Scientist: The target is a DUF3786 domain-containing protein from Eubacterium: MYDYMKSRPEEGAYRGAFDESRRKLRALDPVVIEKNTGCAYDEKTGVFSLVCFGQPLMIPYPDGDVFFAGTAEKPEISWRLIALNYFSRAVELPLSGRWISYKDQPRGAVFYPNIRKNVIEPMGVFYDRCDPEILKASLPEIGFSIIPDKADLCAQGFFAPRIPARIQFWAGDEDFPGAFQLLFDATISDQMHIEDSVALCNLVADLLQEQYYLKLKKTADDDR

The starting design is a 64-residue minibinder: MSQDEKDLIEFRKKMSEGFEELEEYLDNGEPSYLTESAYQRGKLYLRLIDIVLLQMERKRRRKQ

The two are predicted to dock like this:
């Protein structure tokens, strides 16, 4: 578990969002939620399981809390909210297999300037600073599998069974910094409100950067 | 240690102080789209600086 991922209080605007999500969750039978989400419910313990970018999470029903599995610790507040919203709002719809950029979502162009400044551009700069072997070694630890692609590095992970994410990196040159692209299955807008997808992009960037840093730090410590 | 490395350490310290104030504001105030965006950006760039500093340290060690 990562220190930067510790929870903040649900006060204010987050409280309303959590309350609404919990109302929607409780209106559904766990069997329906299993079908909608593709996530298993354990009747003996009363919890749903979600492996989110390689991180096992547990979501008690009907309470609608989100914990790192086997602990009392909670993910960061926006991560908790979008995970909970997945359980309360997902639909039983197969993946299309068609990959789109963030801005290609319905209303995506409205939020894309934020995503460009907070995720796309900084992650390109991040890639230019990476040791590529350390970065590649860090990806399985956050549930990303490397796949062949035109990009210098391409990998796929899952926020949830119905929400895969694909990342692409290109090395920079004298004229341009490195580049990063984040792709989703075209059905993402059916599984997630556009505002939640902002938090999803932030989460991907956070996990990539933090896991790389931890791996780099361990490598530096071992060089001693 | 180079002057560039010393300057970056000092810059990182000043950024971190401002970031801690933003974190306290978010913990005790009403978050907004703008303040959450500033938090996310600050977090990513602070960690980028940490990565650069660690790479500088590794290069120094390997030269010796």
């Amino acid at each position: 578990m990562y220190d930067y991922m510790k929870s903040r209080p649900e006060e204010g605007a987050y409280r309303g969002a959590f309350d609404e999500s919990r109302r929607k969750l409780r209106a559904l039978d766990p069997v329906v939620i299993e079908k909608n989400t593709g996530c298993a419910y354990d009747e003996k313990t009363g919890v749903f399981s979600l492996v989110c970018f390689g991180q096992p999470l547990m979501i008690p029903y009907p309470d609608g809390d989100v914990f790192f599995a086997g602990t009392a610790e909670k993910p960061e507040i926006s991560w908790r909210l979008i995970a909970l919203n997945y359980f309360s709002r997902a639909v039983e719809l197969p993946l299309s297999g068609r990959w789109i950029s963030y801005k290609d979502q319905p209303r995506g162009a409205v939020f894309y300037p934020n995503i460009r400044k907070n995720v796309i551009e900084p992650m390109g700069v991040f890639y230019d600073r990476c040791d590529p072997e350390i970065l590649k070694a860090s990806l399985p630890e956050i549930g990303f599998s490397i796949i062949p692609d035109k990009a210098d590095l391409c990998a796929q992970g899952f926020f949830a069974p119905r929400i895969p994410a694909r990342i692409q990196f290109w090395a920079g040159d004298e004229d341009f910094p490195g580049a990063f692209q984040l792709l989703f299955d075209a059905t993402i807008s059916d599984q997630m409100h556009i505002e939640d997808s902002v938090a999803l992009c932030n989460l991907v960037a956070d996990l990539l950067q933090e896991q790389y840093y931890l791996k780099l730090k361990k490598t530096a410590d071992d060089d001693r | 240690m180079s002057q560039d490395e010393k300057d970056l350490i000092e810059f990182r310290k000043k950024m971190s102080e401002g970031f801690e104030e933003l974190e306290e504001y978010l913990d005790n105030g009403e978050p907004s789209y703008l303040t959450e965006s500033a938090y996310q950006r600050g977090k990513l760039y602070l960690r980028l600086i940490d990565i650069v500093l660690l790479q500088m340290e590794r290069k120094r060690r390997r030269k010796q």

Where does it sit?

Colleague: Its second helix lies along a mostly helical surface, running from the target's F111 and N114, past the acidic D206 and E210, to a hydrophobic patch around F126, Y213 and L216. All structures and effects on binding here are computed, not measured.

Scientist: With that design as the parent sequence, what does K43E do?

Colleague: It is expected to hurt badly. The binder's K43, on helix 2, forms a salt bridge with the target's D206. Glutamate would set two negative charges face to face, which may be why the variant cannot be placed reliably on the target.

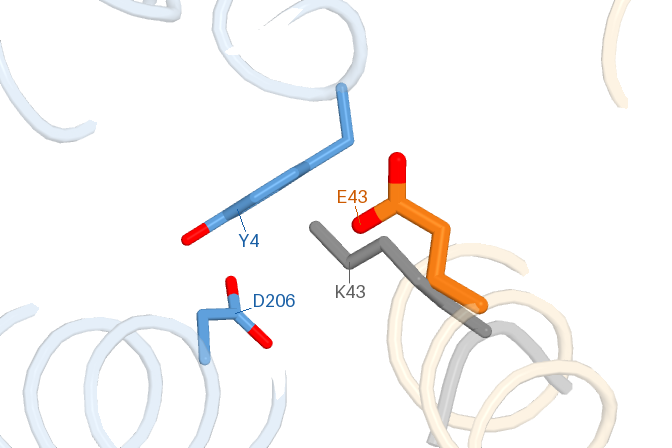
K43E near the target's Y4 and D206, with the variant laid onto the parent's pose, the old side chain gray, the new one orange and target residues blue. The close-ups each come from a single predicted structure, whose polar contacts are dashed; the description keeps to bonds found in a majority of the models.

Scientist: What about E36P/K43E?

Colleague: The modelled interaction gets much weaker, with no dependable pose. The binder's E36 normally pairs with the target's R8 and hydrogen-bonds to its Y14. Proline can do neither and tends to disrupt helices, but K43E is so damaging alone that proline's share is unknown.

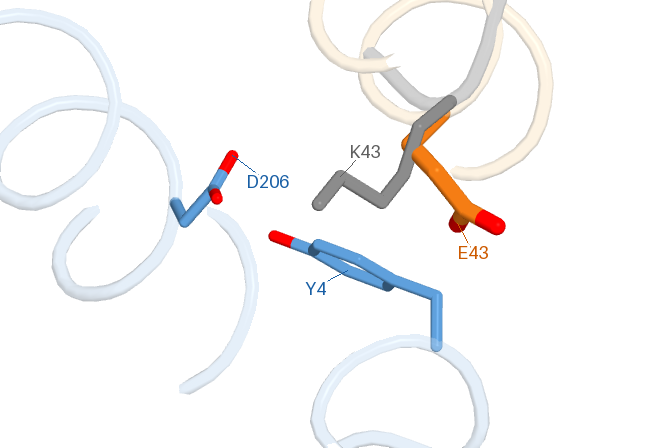
The K43E change of E36P/K43E, beside the target's Y4 and D206.

Scientist: How does R58M fare?

Colleague: It is predicted to bind more tightly and becomes the parent sequence. Near the end of helix 2, arginine rests against the target's L216 and A220 and forms a salt bridge with its D223. Methionine gives up the bridge, keeps the packing and adds the target's T219, while the binder's L48 picks up the target's V125. A flexible nonpolar side chain seems to suit this surface.

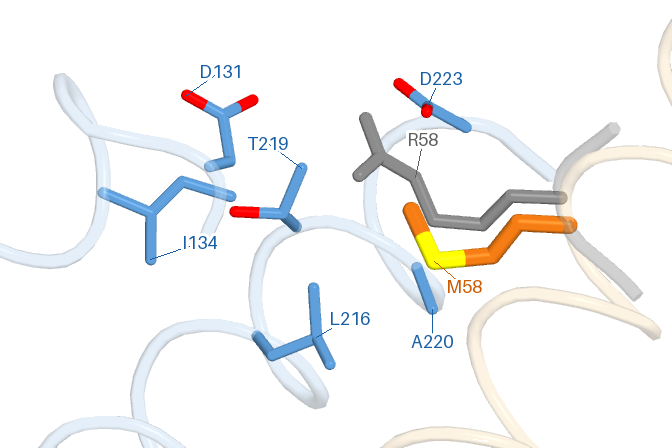
R58M among target residues including L216, T219, A220 and D223.

Scientist: And S16A/L46Y?

Colleague: That pair is expected to hurt. Neither position 16 on helix 1 nor position 46 on helix 2 holds a lasting contact with the target, before or after. Some packing appears elsewhere, so the contacts don't explain the loss.

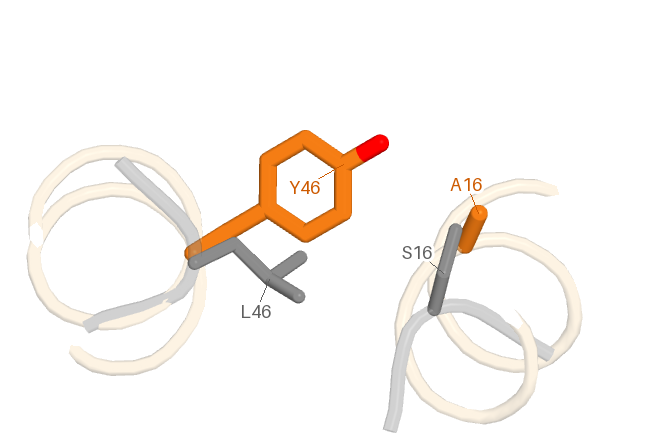
S16A/L46Y, with no target residue near enough to draw.

Scientist: What happens with I51D?

Colleague: Predicted binding is far weaker, and the binder's placement becomes uncertain. Its I51, on helix 2, nestles among the target's F126, Y212 and Y213. Aspartate probably fails there because burying a charge among aromatic rings costs its hydration and offers little packing in return.

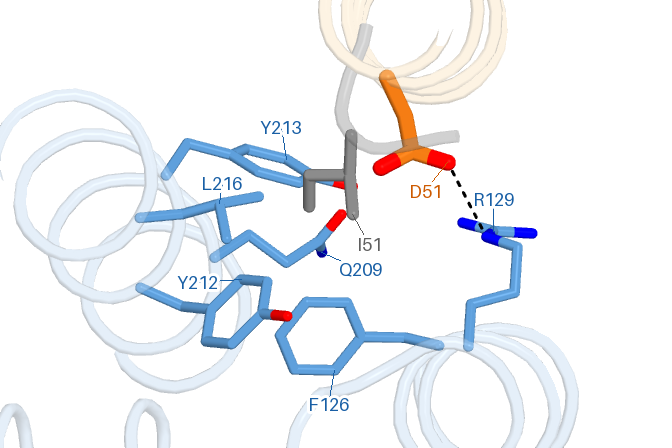
I51D amid target residues including F126, Y212, Y213 and L216.

Scientist: The next trial is S37L/K43E.

Colleague: The modelled interaction weakens greatly, and no convincing pose emerges. Leucine cannot make the hydrogen bonds that S37, on binder helix 2, makes with the target's N114 and N118. With K43E present again, though, S37L cannot be judged separately.

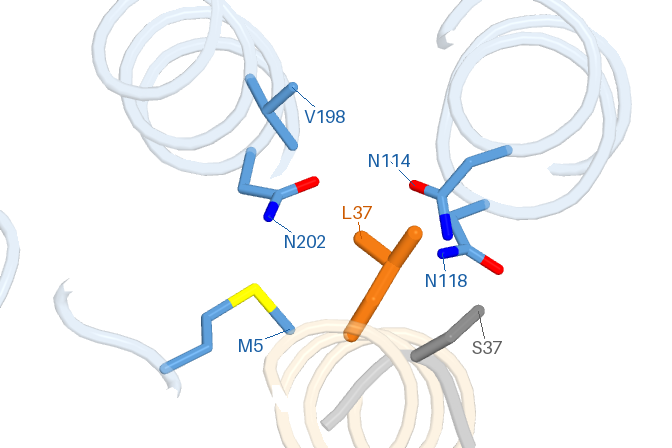
S37L near the target's N114, N118 and N202, with the variant laid onto the parent's pose.

Scientist: What does L46Y do alone?

Colleague: The variant is predicted to bind more weakly. Leucine has no stable target contact, and tyrosine only grazes the target's Y2 and Y4. The binder's Q40 also loses its hydrogen bond to the target's D206, which may contribute.

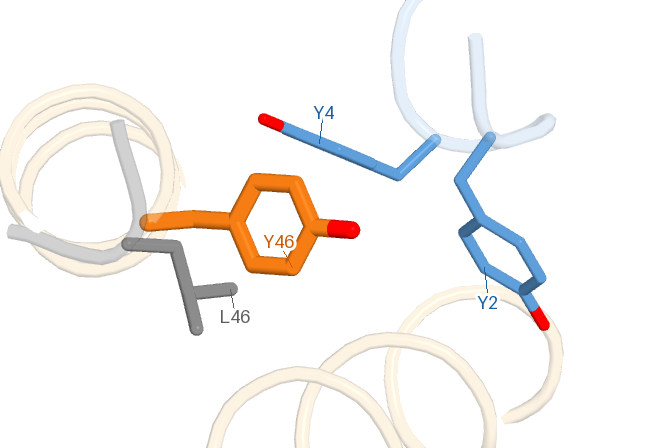
L46Y beside the target's Y2 and Y4.

Scientist: How about M15H/Q40Y?

Colleague: This is expected to help, and both changes join the parent sequence. On helix 2, glutamine 40 lies against the target's N202 and hydrogen-bonds to its D206. Tyrosine packs against both and reaches the target's S78 with a hydrogen bond. The binder shifts, gaining contacts with the target's R8, A13 and Y14 while losing hydrogen bonds to its N114 and N118. Position 15, on helix 1, stays out of regular contact, so tyrosine is the likelier contributor, but this trial doesn't separate them.

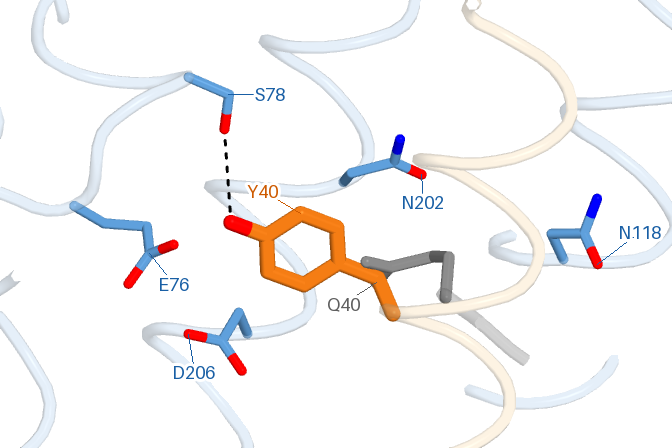
Q40Y with the target's E76, S78, N118, N202 and D206.

Scientist: Then Y33A/Y40Q?

Colleague: The modelled interaction gets weaker. Early in helix 2, the binder's Y33 covers the target's F111, N114, E195 and V198, and alanine keeps none of that. Glutamine 40 recovers the hydrogen bond to the target's D206 but loses the one to its S78. Broad aromatic packing probably matters here, although either change could account for the loss.

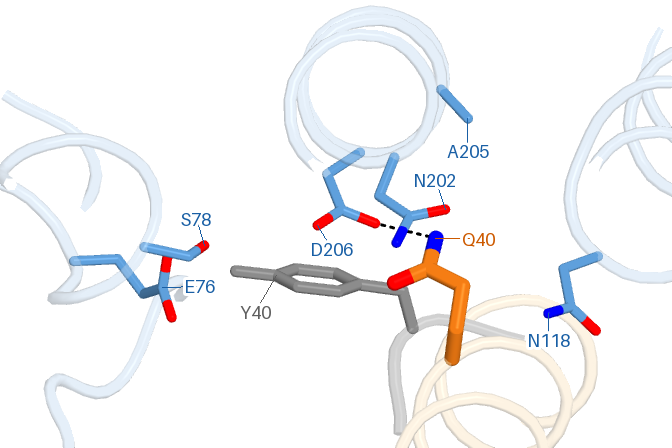
Y40Q near target residues including S78, N118, N202 and D206.

Scientist: What comes of D50E?

Colleague: It is expected to hurt. At this helix 2 position, both acids lean on the target's Y213. Glutamate is just one methylene longer, and the contacts offer no explanation.

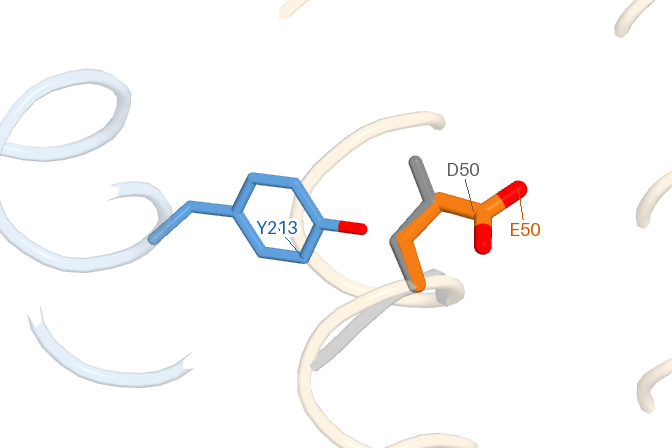
D50E beside the target's Y213.

Scientist: And L46Y on the current parent sequence?

Colleague: Once more, it is predicted to bind more weakly. Neither residue engages the target consistently, so the cause is unclear. Leucine favors helices more than tyrosine does, which could fit all the trials containing this change.

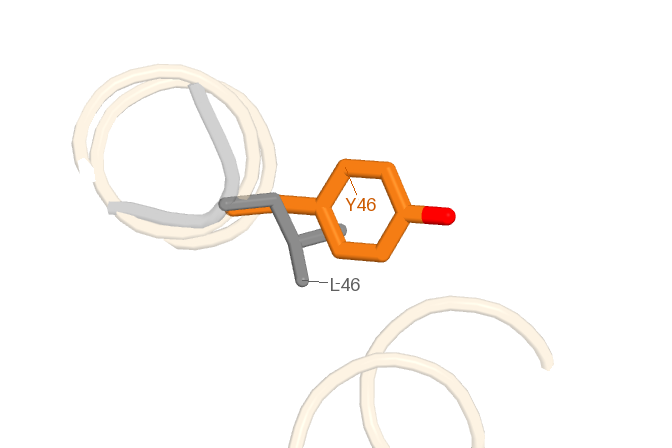
L46Y, with no target residue within drawing distance.

Scientist: What about L34A?

Colleague: Predicted binding is essentially unchanged, and the parent sequence keeps leucine. Both side chains, early in helix 2, merely brush the target's N114, so trimming this one apparently removes little.

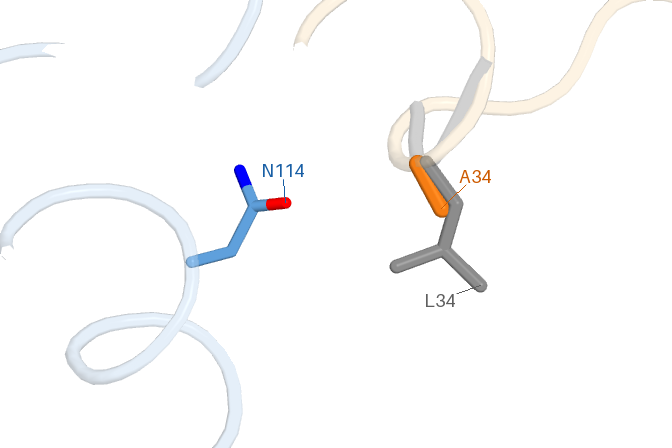
L34A next to the target's N114.

Scientist: How does G18A fare?

Colleague: The modelled interaction gets much stronger, and the change enters the parent sequence. Position 18 makes no sustained target contact either way, but its helix, helix 1, now engages differently. The binder's D4 and D7 form salt bridges with the target's R129, and the binder's F11 meets the target's V125. In exchange, contacts from the binder's D27 and P31 to the target's R8, A13 and Y14 are lost. Alanine favors helices far more than glycine, so it may steady helix 1 in this arrangement.

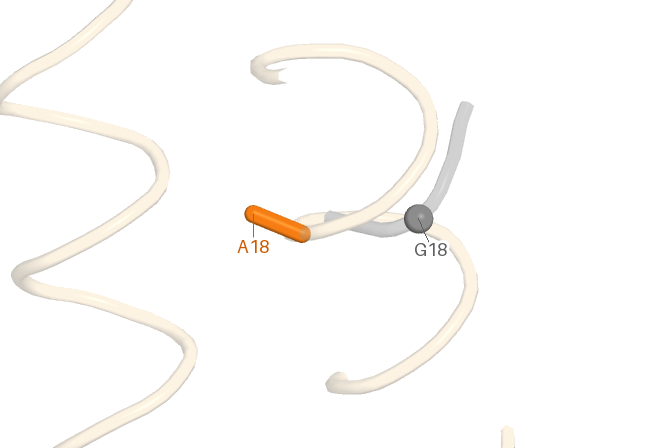
G18A, with the old binder laid onto the new pose and no target residue close enough to show.

Scientist: What does R41W/Q55D do?

Colleague: It is expected to hurt severely. On helix 2, the binder's R41 lies along the target's K117, N118 and P122 and hydrogen-bonds to that asparagine, whereas tryptophan keeps only the packing on N118. Farther along, the binder's Q55 hydrogen-bonds to the target's R129, including its backbone, and aspartate loses that hold. The new helix 1 contacts vanish too. Either change could be responsible.

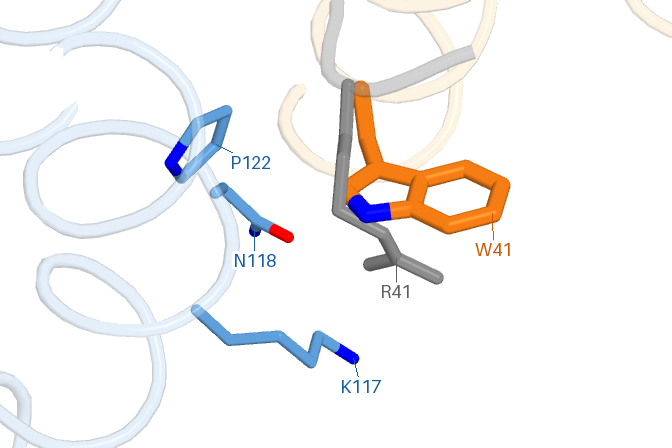
R41W with the target's K117, N118 and P122.

Scientist: And R41H?

Colleague: It is predicted to bind far more weakly. Histidine likewise touches only the target's N118, and the binder's D4, D7 and F11 lose their new contacts. Although arginine sits near the target's positive K117, its reach and hydrogen bonding seem to outweigh the repulsion, and neither ring reproduces them.

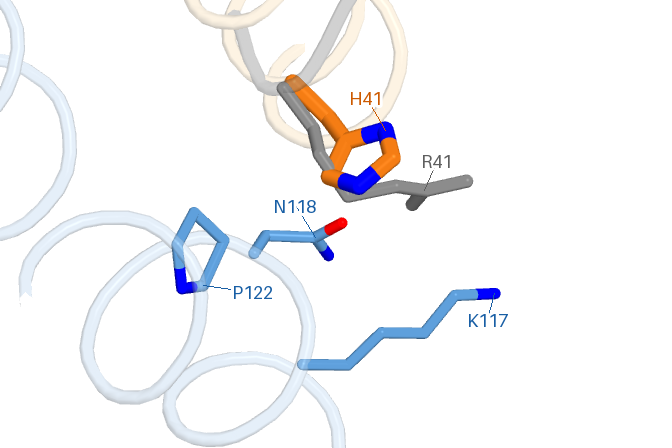
R41H with the target's K117, N118 and P122.

Scientist: Which design comes out best overall?

Colleague: The one carrying M15H/G18A/Q40Y/R58M, which has a confidently modelled interface and is predicted to bind much more tightly than the start: MSQDEKDLIEFRKKHSEAFEELEEYLDNGEPSYLTESAYYRGKLYLRLIDIVLLQMEMKRRRKQ

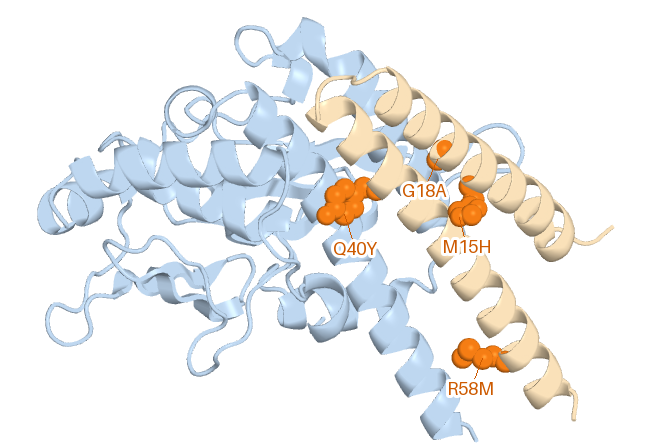
The final complex, with the target pale blue, the binder pale orange and side chains that differ from the start as orange spheres.

Scientist: So what does this target want from a binder?

Colleague: The predictions favor a long helix with nonpolar side chains at binder positions 51 and 58, facing the target's aromatic patch and its L216 and A220. They favor arginine at 41 for the target's N118 and P122, and lysine at 43 for its D206 and E210. Tyrosines at binder positions 33 and 40 and glutamine at 55 also look useful, though that evidence comes from paired changes. Alanine at 18 is strongly preferred to glycine, apparently helping helix 1 bring acids to the target's R129 and a ring to its V125.

On the binder, the predictions argue against acids at 43 or 51, histidine and perhaps tryptophan at 41, tyrosine at 46 and glutamate at 50.